Designing a minibinder against ribosomal protein uL10

The binder covers a largely nonpolar surface of large ribosomal subunit protein uL10 from Hydrogenibacillus, where leucines, valines and prolines lie among charged side chains. All structures and binding outcomes here are computed estimates, and none has been measured.

Target sequence: MPAEKVETVRELVARFQESAACVLVEYRGLNVAQMTELRNKLKAAGVHFKVYKNTLLRRAAEEVGLQALAPYLEGPTAAAFSADPVAAAKVITEVQKSLEPLKIKAGVLEGKVLSAEETAALAKLPSREELIAKVVGGIQAPLYRIVGVLGSVVHTPLRNFMHGLKAVAEQKQA

Starting binder, 82 residues: DLLEIIIEIQFRQFFPGPYERLKRFLREYYGITFREFLRMSLEEAIKILRRVAEEMKEEYGEEYRKYLDAMEEFLKYYKEIV

Structure prediction before any mutation:
Amino acid sequence: MPAEKVETVRELVARFQESAACVLVEYRGLNVAQMTELRNKLKAAGVHFKVYKNTLLRRAAEEVGLQALAPYLEGPTAAAFSADPVAAAKVITEVQKSLEPLKIKAGVLEGKVLSAEETAALAKLPSREELIAKVVGGIQAPLYRIVGVLGSVVHTPLRNFMHGLKAVAEQKQA
Amino acid sequence: DLLEIIIEIQFRQFFPGPYERLKRFLREYYGITFREFLRMSLEEAIKILRRVAEEMKEEYGEEYRKYLDAMEEFLKYYKEIV
């Protein structure tokens, strides 16, 4: 296999392994302006979006145990990879309303292959930002105390908390 | 189930250290996965979270309990959706 195709398969394997989610779409029928709109909206949501050859997608999928993806890899395919489990599905489902040729083929969520219907259903679930707001709103305390706690949680205490838990785990195992 | 997968991903992203600790605790003391834990009633899941916190409280103090409140609110939110 040529060096360029080997490098693309390596990229795809890494993206399947590192991303929380992948959404596969058919982009046939989109003009250049529509494709640019889709790319920009996905980029604004932190979603990596790229067109891939199906043969390379199949090969990468096999390497990471996603063989069930193969039936969906027919026709022009683009892949949207995201660290957020729902961001790509939310953007694509929103954009579909105005970009009618855009269709979801399938999704991947932490090693599980999803149908087009299942993938579209992810759009209904809360994003990371919505979860932060909901969790903050559920804590009943004076705003002054909440701000202090949140500053610690968001910037520093999760890291310190992780180190402390790790030290205790090592102590108990010893 | 798809919802359980999402909840696990989002919990891990929100609370990476506590997630790994809780996952290990569940395996070692209950013989269950994190997803099986998510299938428990909210009441049962919170009891387990509080036991994890209680076992750690002498070593972590009040800071650990504050993060526990956030984890409980996270679980409460997802149980309302289900």

Binder helix 1 runs across target Pro85, Leu109, Leu122 and Leu125, while binder helix 5 covers target Pro126, Leu131 and Val135. Every replacement is in the binder, and each design is made from and compared with the baseline, the best design so far.

1. Versus the baseline, the design with p.Ile6Glu, p.Ala70Glu and p.Ile81Tyr is predicted to bind worse. Binder Ile6 normally nestles among target Pro85, Val86, Leu109, Leu122 and Leu125, Ala70 grazes target Val135, and Ile81 rests on target Pro126. The variant has no reliable pose. A charge in the nonpolar surroundings of position 6 is a plausible cause, but the replacements cannot be separated.

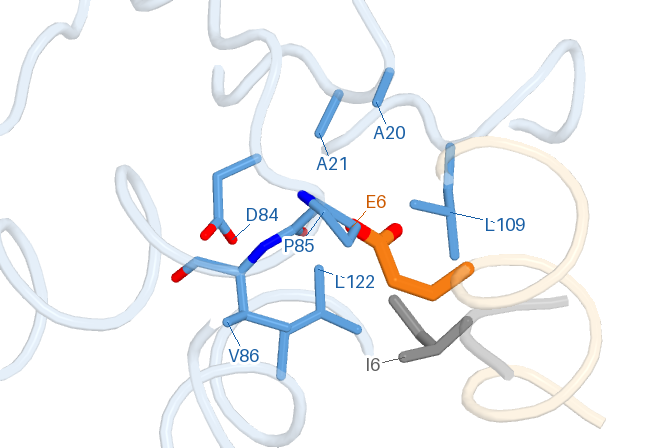
The p.Ile6Glu replacement on the baseline pose near target Pro85, Val86, Leu109 and Leu122, with the old side chain gray, the new one orange and target residues blue. The close-ups each come from a single predicted structure, whose polar contacts are dashed; a bond that most other predictions lack is treated as absent in the text.

2. Carrying p.Tyr78Pro, the binder is expected to attach less firmly. Tyr78 lies against target Pro126 and Leu131, whereas the variant cannot be placed confidently. Proline removes the aromatic ring and a backbone hydrogen-bond donor, so it may disturb both the packing and helix 5.

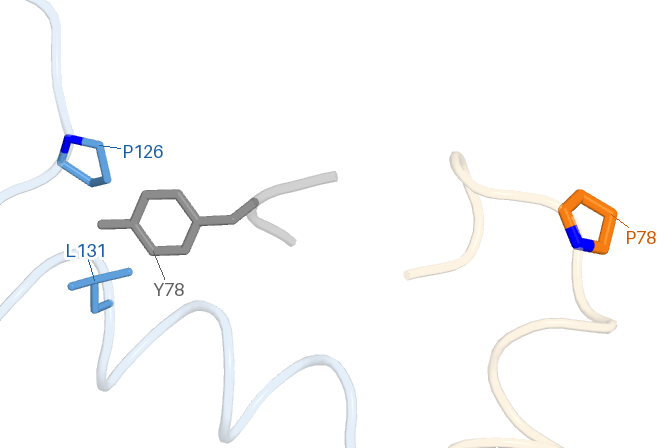
The p.Tyr78Pro replacement on the baseline pose, with target Pro126 and Leu131.

3. With p.Leu2Ile, p.Pro18Ala and p.Tyr64Val included, the binder is predicted to underperform the baseline. Leu2 contacts target Leu109, Leu114 and Leu122, Pro18 brushes target Phe161, and Tyr64 has no lasting contact. No dependable pose emerges, leaving the cause open, although isoleucine and valine both suit helices less well than leucine does.

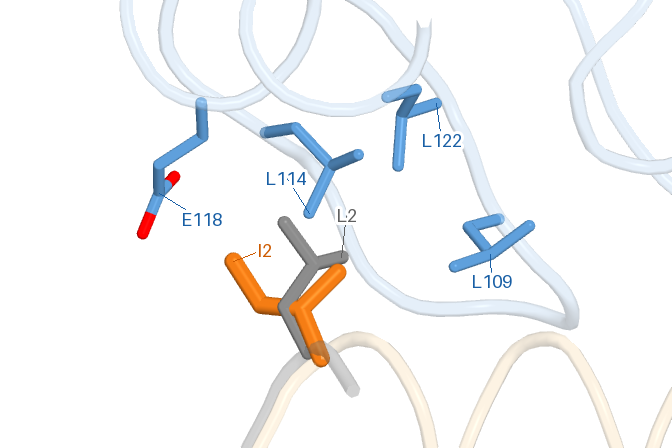
The p.Leu2Ile replacement on the baseline pose, with target Leu109, Leu114, Glu118 and Leu122.

4. The p.Ile5Met design is computed to bind more strongly than the baseline. Ile5 meets only target Leu109; methionine keeps that contact and also reaches target Lys112. Its longer, flexible side chain probably covers more nonpolar surface, including the hydrocarbon stem of the lysine. This design becomes the baseline.

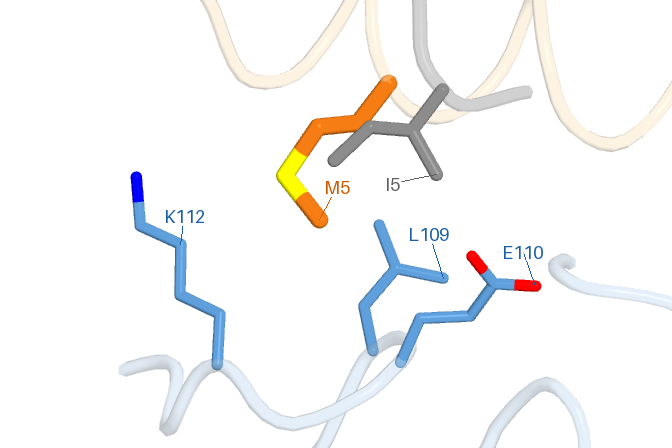
The p.Ile5Met replacement, with target Leu109, Glu110 and Lys112.

5. Compared with the baseline, the design with p.Phe14Leu, p.Lys66Glu and p.Glu73Lys is expected to bind more tightly. Leu14 keeps the phenylalanine's contacts with target Leu131 and Ile132. Glu66 newly grazes target Leu143. Lys73 settles against target Val135, where Glu73 only brushed target Lys134 and Gly138. The binder shifts, and its Ile81 leaves target Pro126. No replacement can take sole credit, and all three are carried forward.

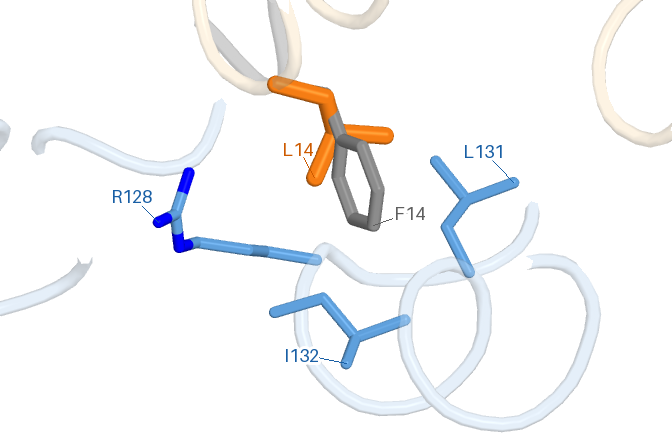
The p.Phe14Leu replacement, with the old binder on the new pose, beside target Arg128, Leu131 and Ile132.

6. The design with p.Ala45Lys and p.Tyr64Glu is predicted to bind more avidly than the baseline. Neither position touches the target steadily, before or after, so direct contacts do not explain the gain. The pose shifts and binder Ile81 returns to target Pro126, suggesting an indirect effect. Both replacements join the baseline.

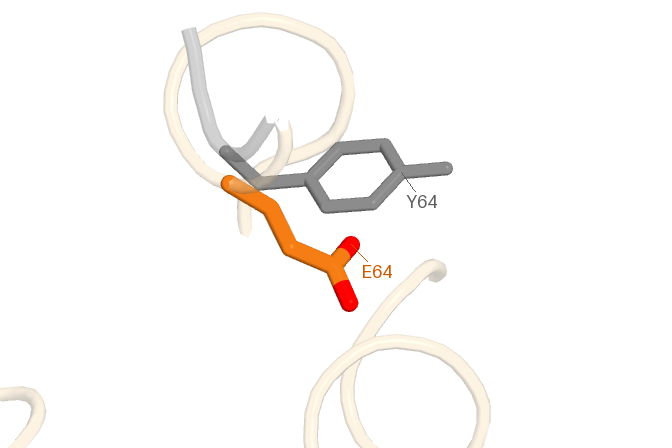
The p.Tyr64Glu replacement, with no target residue close enough to draw.

7. Versus the baseline, the combination of p.Leu2Lys, p.Leu14Glu and p.Tyr78Trp is predicted to bind far worse. In the baseline, Leu2 meets target Leu114, Glu118 and Leu122, Leu14 meets target Leu131 and Ile132, and Tyr78 meets target Pro126 and Leu131. The variant finds no convincing pose. Charges replace two packing leucines and a ring grows larger, and any of these could contribute.

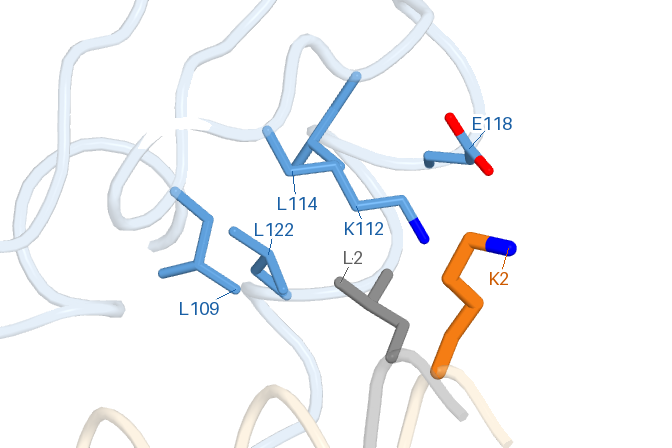
The p.Leu2Lys replacement on the baseline pose, with target Leu109, Leu114, Glu118 and Leu122.

8. Carrying p.Leu3Val, the binder is expected to attach about as firmly as before. The shorter valine loses the leucine's contact with target Leu125, and the pose shifts. That contact appears to contribute little. The baseline keeps Leu3.

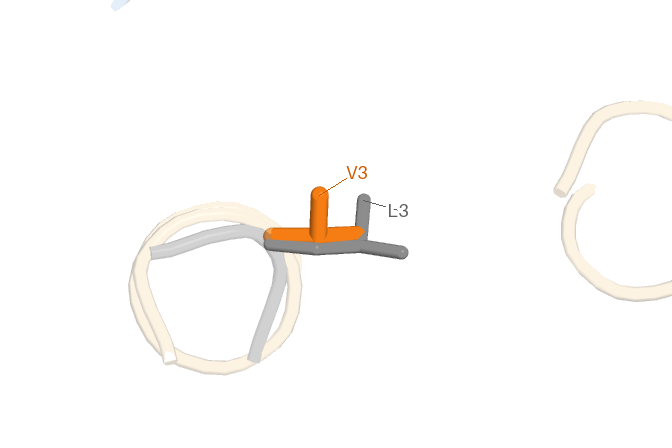
The p.Leu3Val replacement, with the old binder on the new pose and no target residue close enough to draw.

9. With p.Arg12Tyr and p.Tyr77Trp included, the binder is predicted to fall far below the baseline. Arg12 forms a salt bridge with target Glu110, while uncharged Tyr12 merely skims target Leu158. Trp77 retains target Leu131 and Lys134 but loses Pro126 as the pose moves. Either the lost charge pair or the bulkier ring could be responsible.

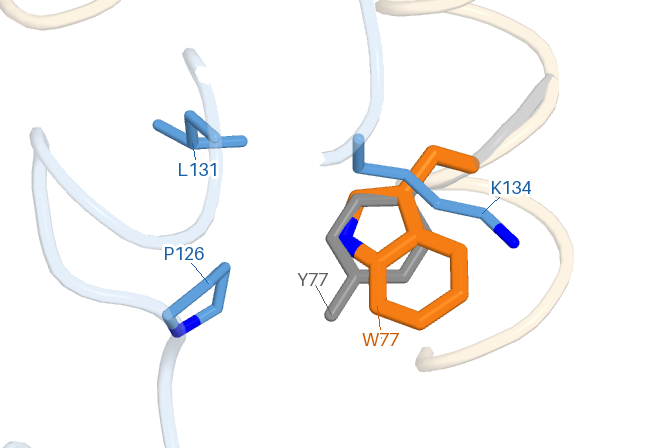
The p.Tyr77Trp replacement, with the old binder on the new pose, beside target Pro126, Leu131 and Lys134.

10. The p.Phe74Glu design is computed to bind much less strongly than the baseline. Phe74 covers target Leu131 and Val135, and without it no pose is trustworthy. These hydrocarbon side chains offer a carboxylate nothing in exchange for the water it would shed, which probably explains the loss.

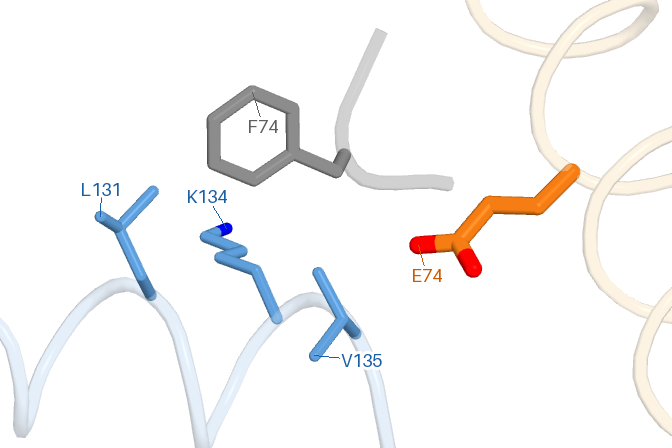
The p.Phe74Glu replacement on the baseline pose, with target Leu131, Lys134 and Val135.

11. Compared with the baseline, the design with p.Leu3Met, p.Ile6Thr and p.Gln10Asn is expected to bind far more weakly. Met3 preserves contact with target Leu125. Thr6 keeps target Pro85 and Leu125 but loses Val86, Leu109 and Leu122. Asn10 still touches target Pro85 and Leu131, but lacks the longer glutamine's hydrogen bond to the backbone of target Pro126. In the shifted pose, binder Leu14 trades target Leu131 for Arg128. The added polarity at position 6 and the missing hydrogen bond are both suspects.

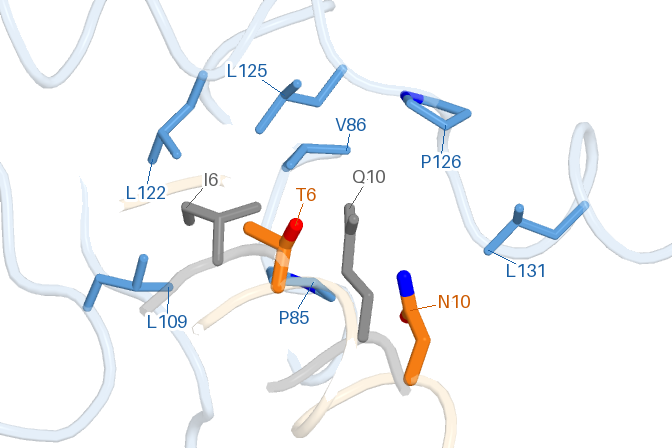
The p.Ile6Thr and p.Gln10Asn replacements, with target Pro85, Val86, Leu109, Leu122, Leu125, Pro126 and Leu131.

12. The p.Leu14Glu design is predicted to bind far less avidly than the baseline. The pose shifts, and glutamate forms a salt bridge with target Arg128 in place of leucine's packing against target Leu131 and Ile132. The charge pair apparently cannot repay the lost hydrophobic contact. This replacement alone could account for the result of design 7.

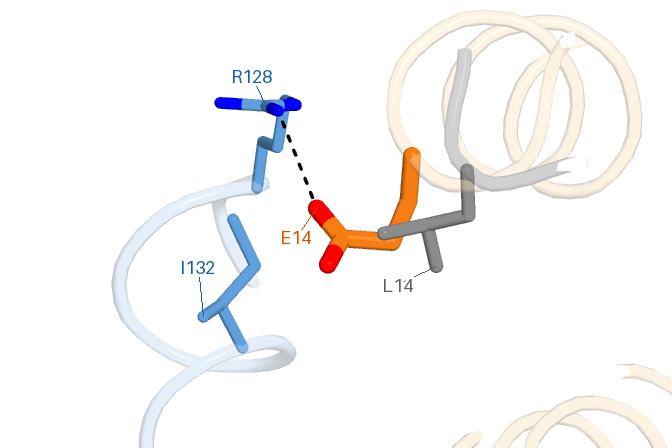
The p.Leu14Glu replacement, with the old binder on the new pose, beside target Arg128 and Ile132.

13. Versus the baseline, p.Asp1Tyr is predicted to bind worse. Neither residue holds a steady contact, yet the pose shifts and binder Tyr78 loses target Leu131. Local contacts offer no explanation, though aspartate can stabilize the start of a helix and might do so here.

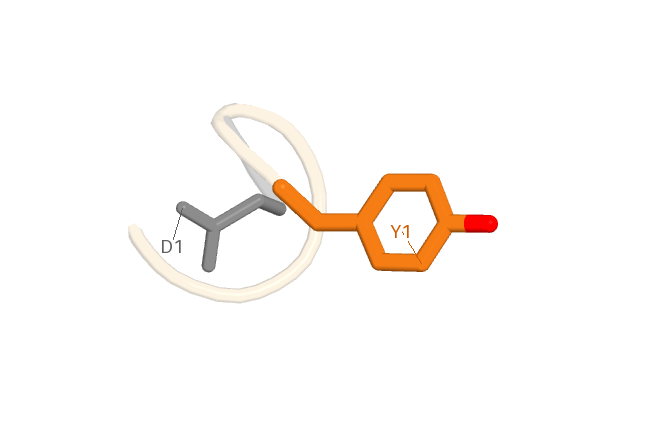
The p.Asp1Tyr replacement, with the old binder on the new pose and no target residue close enough to draw.

14. Carrying p.Ile9Arg, the binder is expected to attach less firmly. Ile9 lies against target Pro85, Leu109 and Glu110. Arginine trades Leu109 for target Ala20 and adds a salt bridge to Glu110. Its neighbors also move: binder Leu2 exchanges target Leu122 for Leu109, Met5 exchanges target Leu109 for Glu110, and Ile6 loses target Val86. The rearranged packing seems to cost more than the salt bridge supplies.

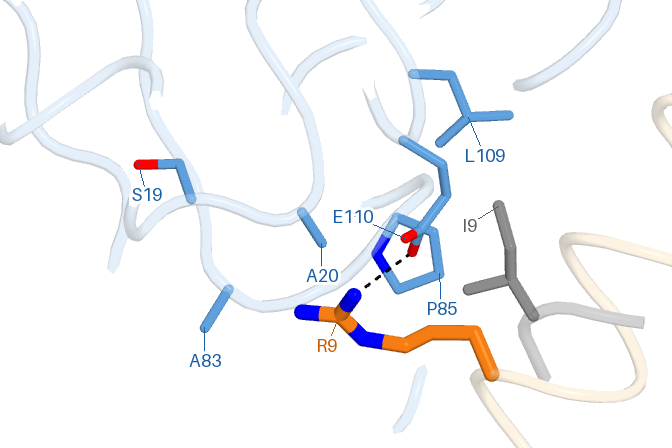
The p.Ile9Arg replacement, with target Ala20, Pro85, Leu109 and Glu110.

15. With p.Asp1Tyr and p.Tyr78Glu included, the binder is predicted to underperform the baseline by a wide margin. Asp1 has no steady partner, Tyr78 covers target Pro126 and Leu131, and the variant has no credible pose. Since p.Asp1Tyr alone costs less, glutamate probably adds to the loss by bringing charge to this nonpolar patch.

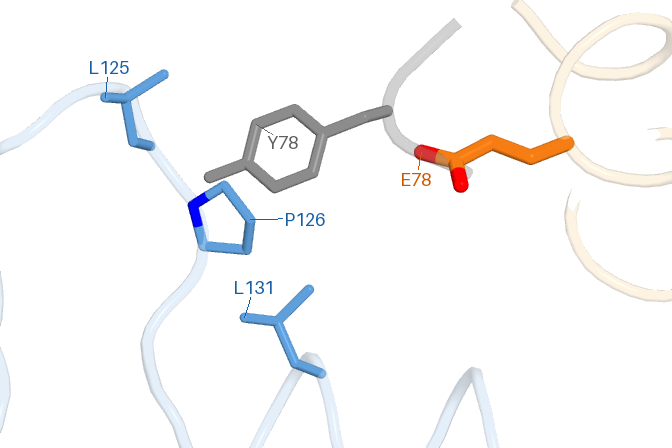
The p.Tyr78Glu replacement on the baseline pose, with target Leu125, Pro126 and Leu131.

16. The design with p.Ile6Val and p.Val82Gln is computed to bind about as strongly as the baseline. Val6 keeps target Leu125 but loses Pro85, Val86, Leu109 and Leu122, while position 82 makes no steady contact either way. Valine resembles threonine in shape, so polarity may matter more than size at position 6, although neither was tested alone. The baseline stands.

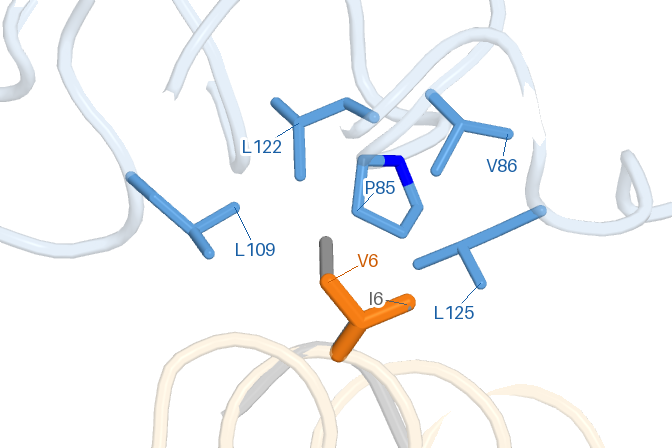
The p.Ile6Val replacement, with the old binder on the new pose, beside target Pro85, Val86, Leu109, Leu122 and Leu125.

The best overall is design 6, which carries p.Ile5Met, p.Phe14Leu, p.Ala45Lys, p.Tyr64Glu, p.Lys66Glu and p.Glu73Lys. Its interface is modelled with confidence, and it is predicted to bind far better than the starting binder.

Final binder: DLLEMIIEIQFRQLFPGPYERLKRFLREYYGITFREFLRMSLEEKIKILRRVAEEMKEEYGEEEREYLDAMEKFLKYYKEIV

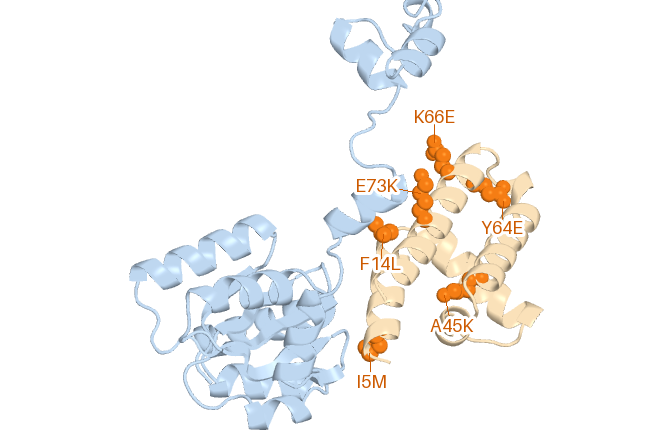
The final complex, with the target pale blue, the binder pale orange and side chains that differ from the start as orange spheres.

The predictions favor nonpolar packing from two binder helices. On helix 1, Leu2, Met5, Ile6 and Ile9 cover the target surface around Pro85, Leu109 and Leu122, with methionine preferred to isoleucine at position 5. Position 14 suits a hydrophobic side chain against target Leu131 and Ile132. On helix 5, the aromatic Phe74, Tyr77 and Tyr78 surround target Leu131, flanked by Lys73 on target Val135 and Ile81 on target Pro126. Positions 3 and 6 appear to tolerate valine.

The favored design also keeps polar contacts, though none was tested alone: binder Gln10 and Gln13 hydrogen-bond to the backbones of target Pro126 and Ala83, respectively, and binder Arg12 pairs with target Glu110. The predictions disfavor proline at position 78, tyrosine at position 1, and charge at packing positions 9, 14, 74 and probably 6 and 78, even where it creates a salt bridge.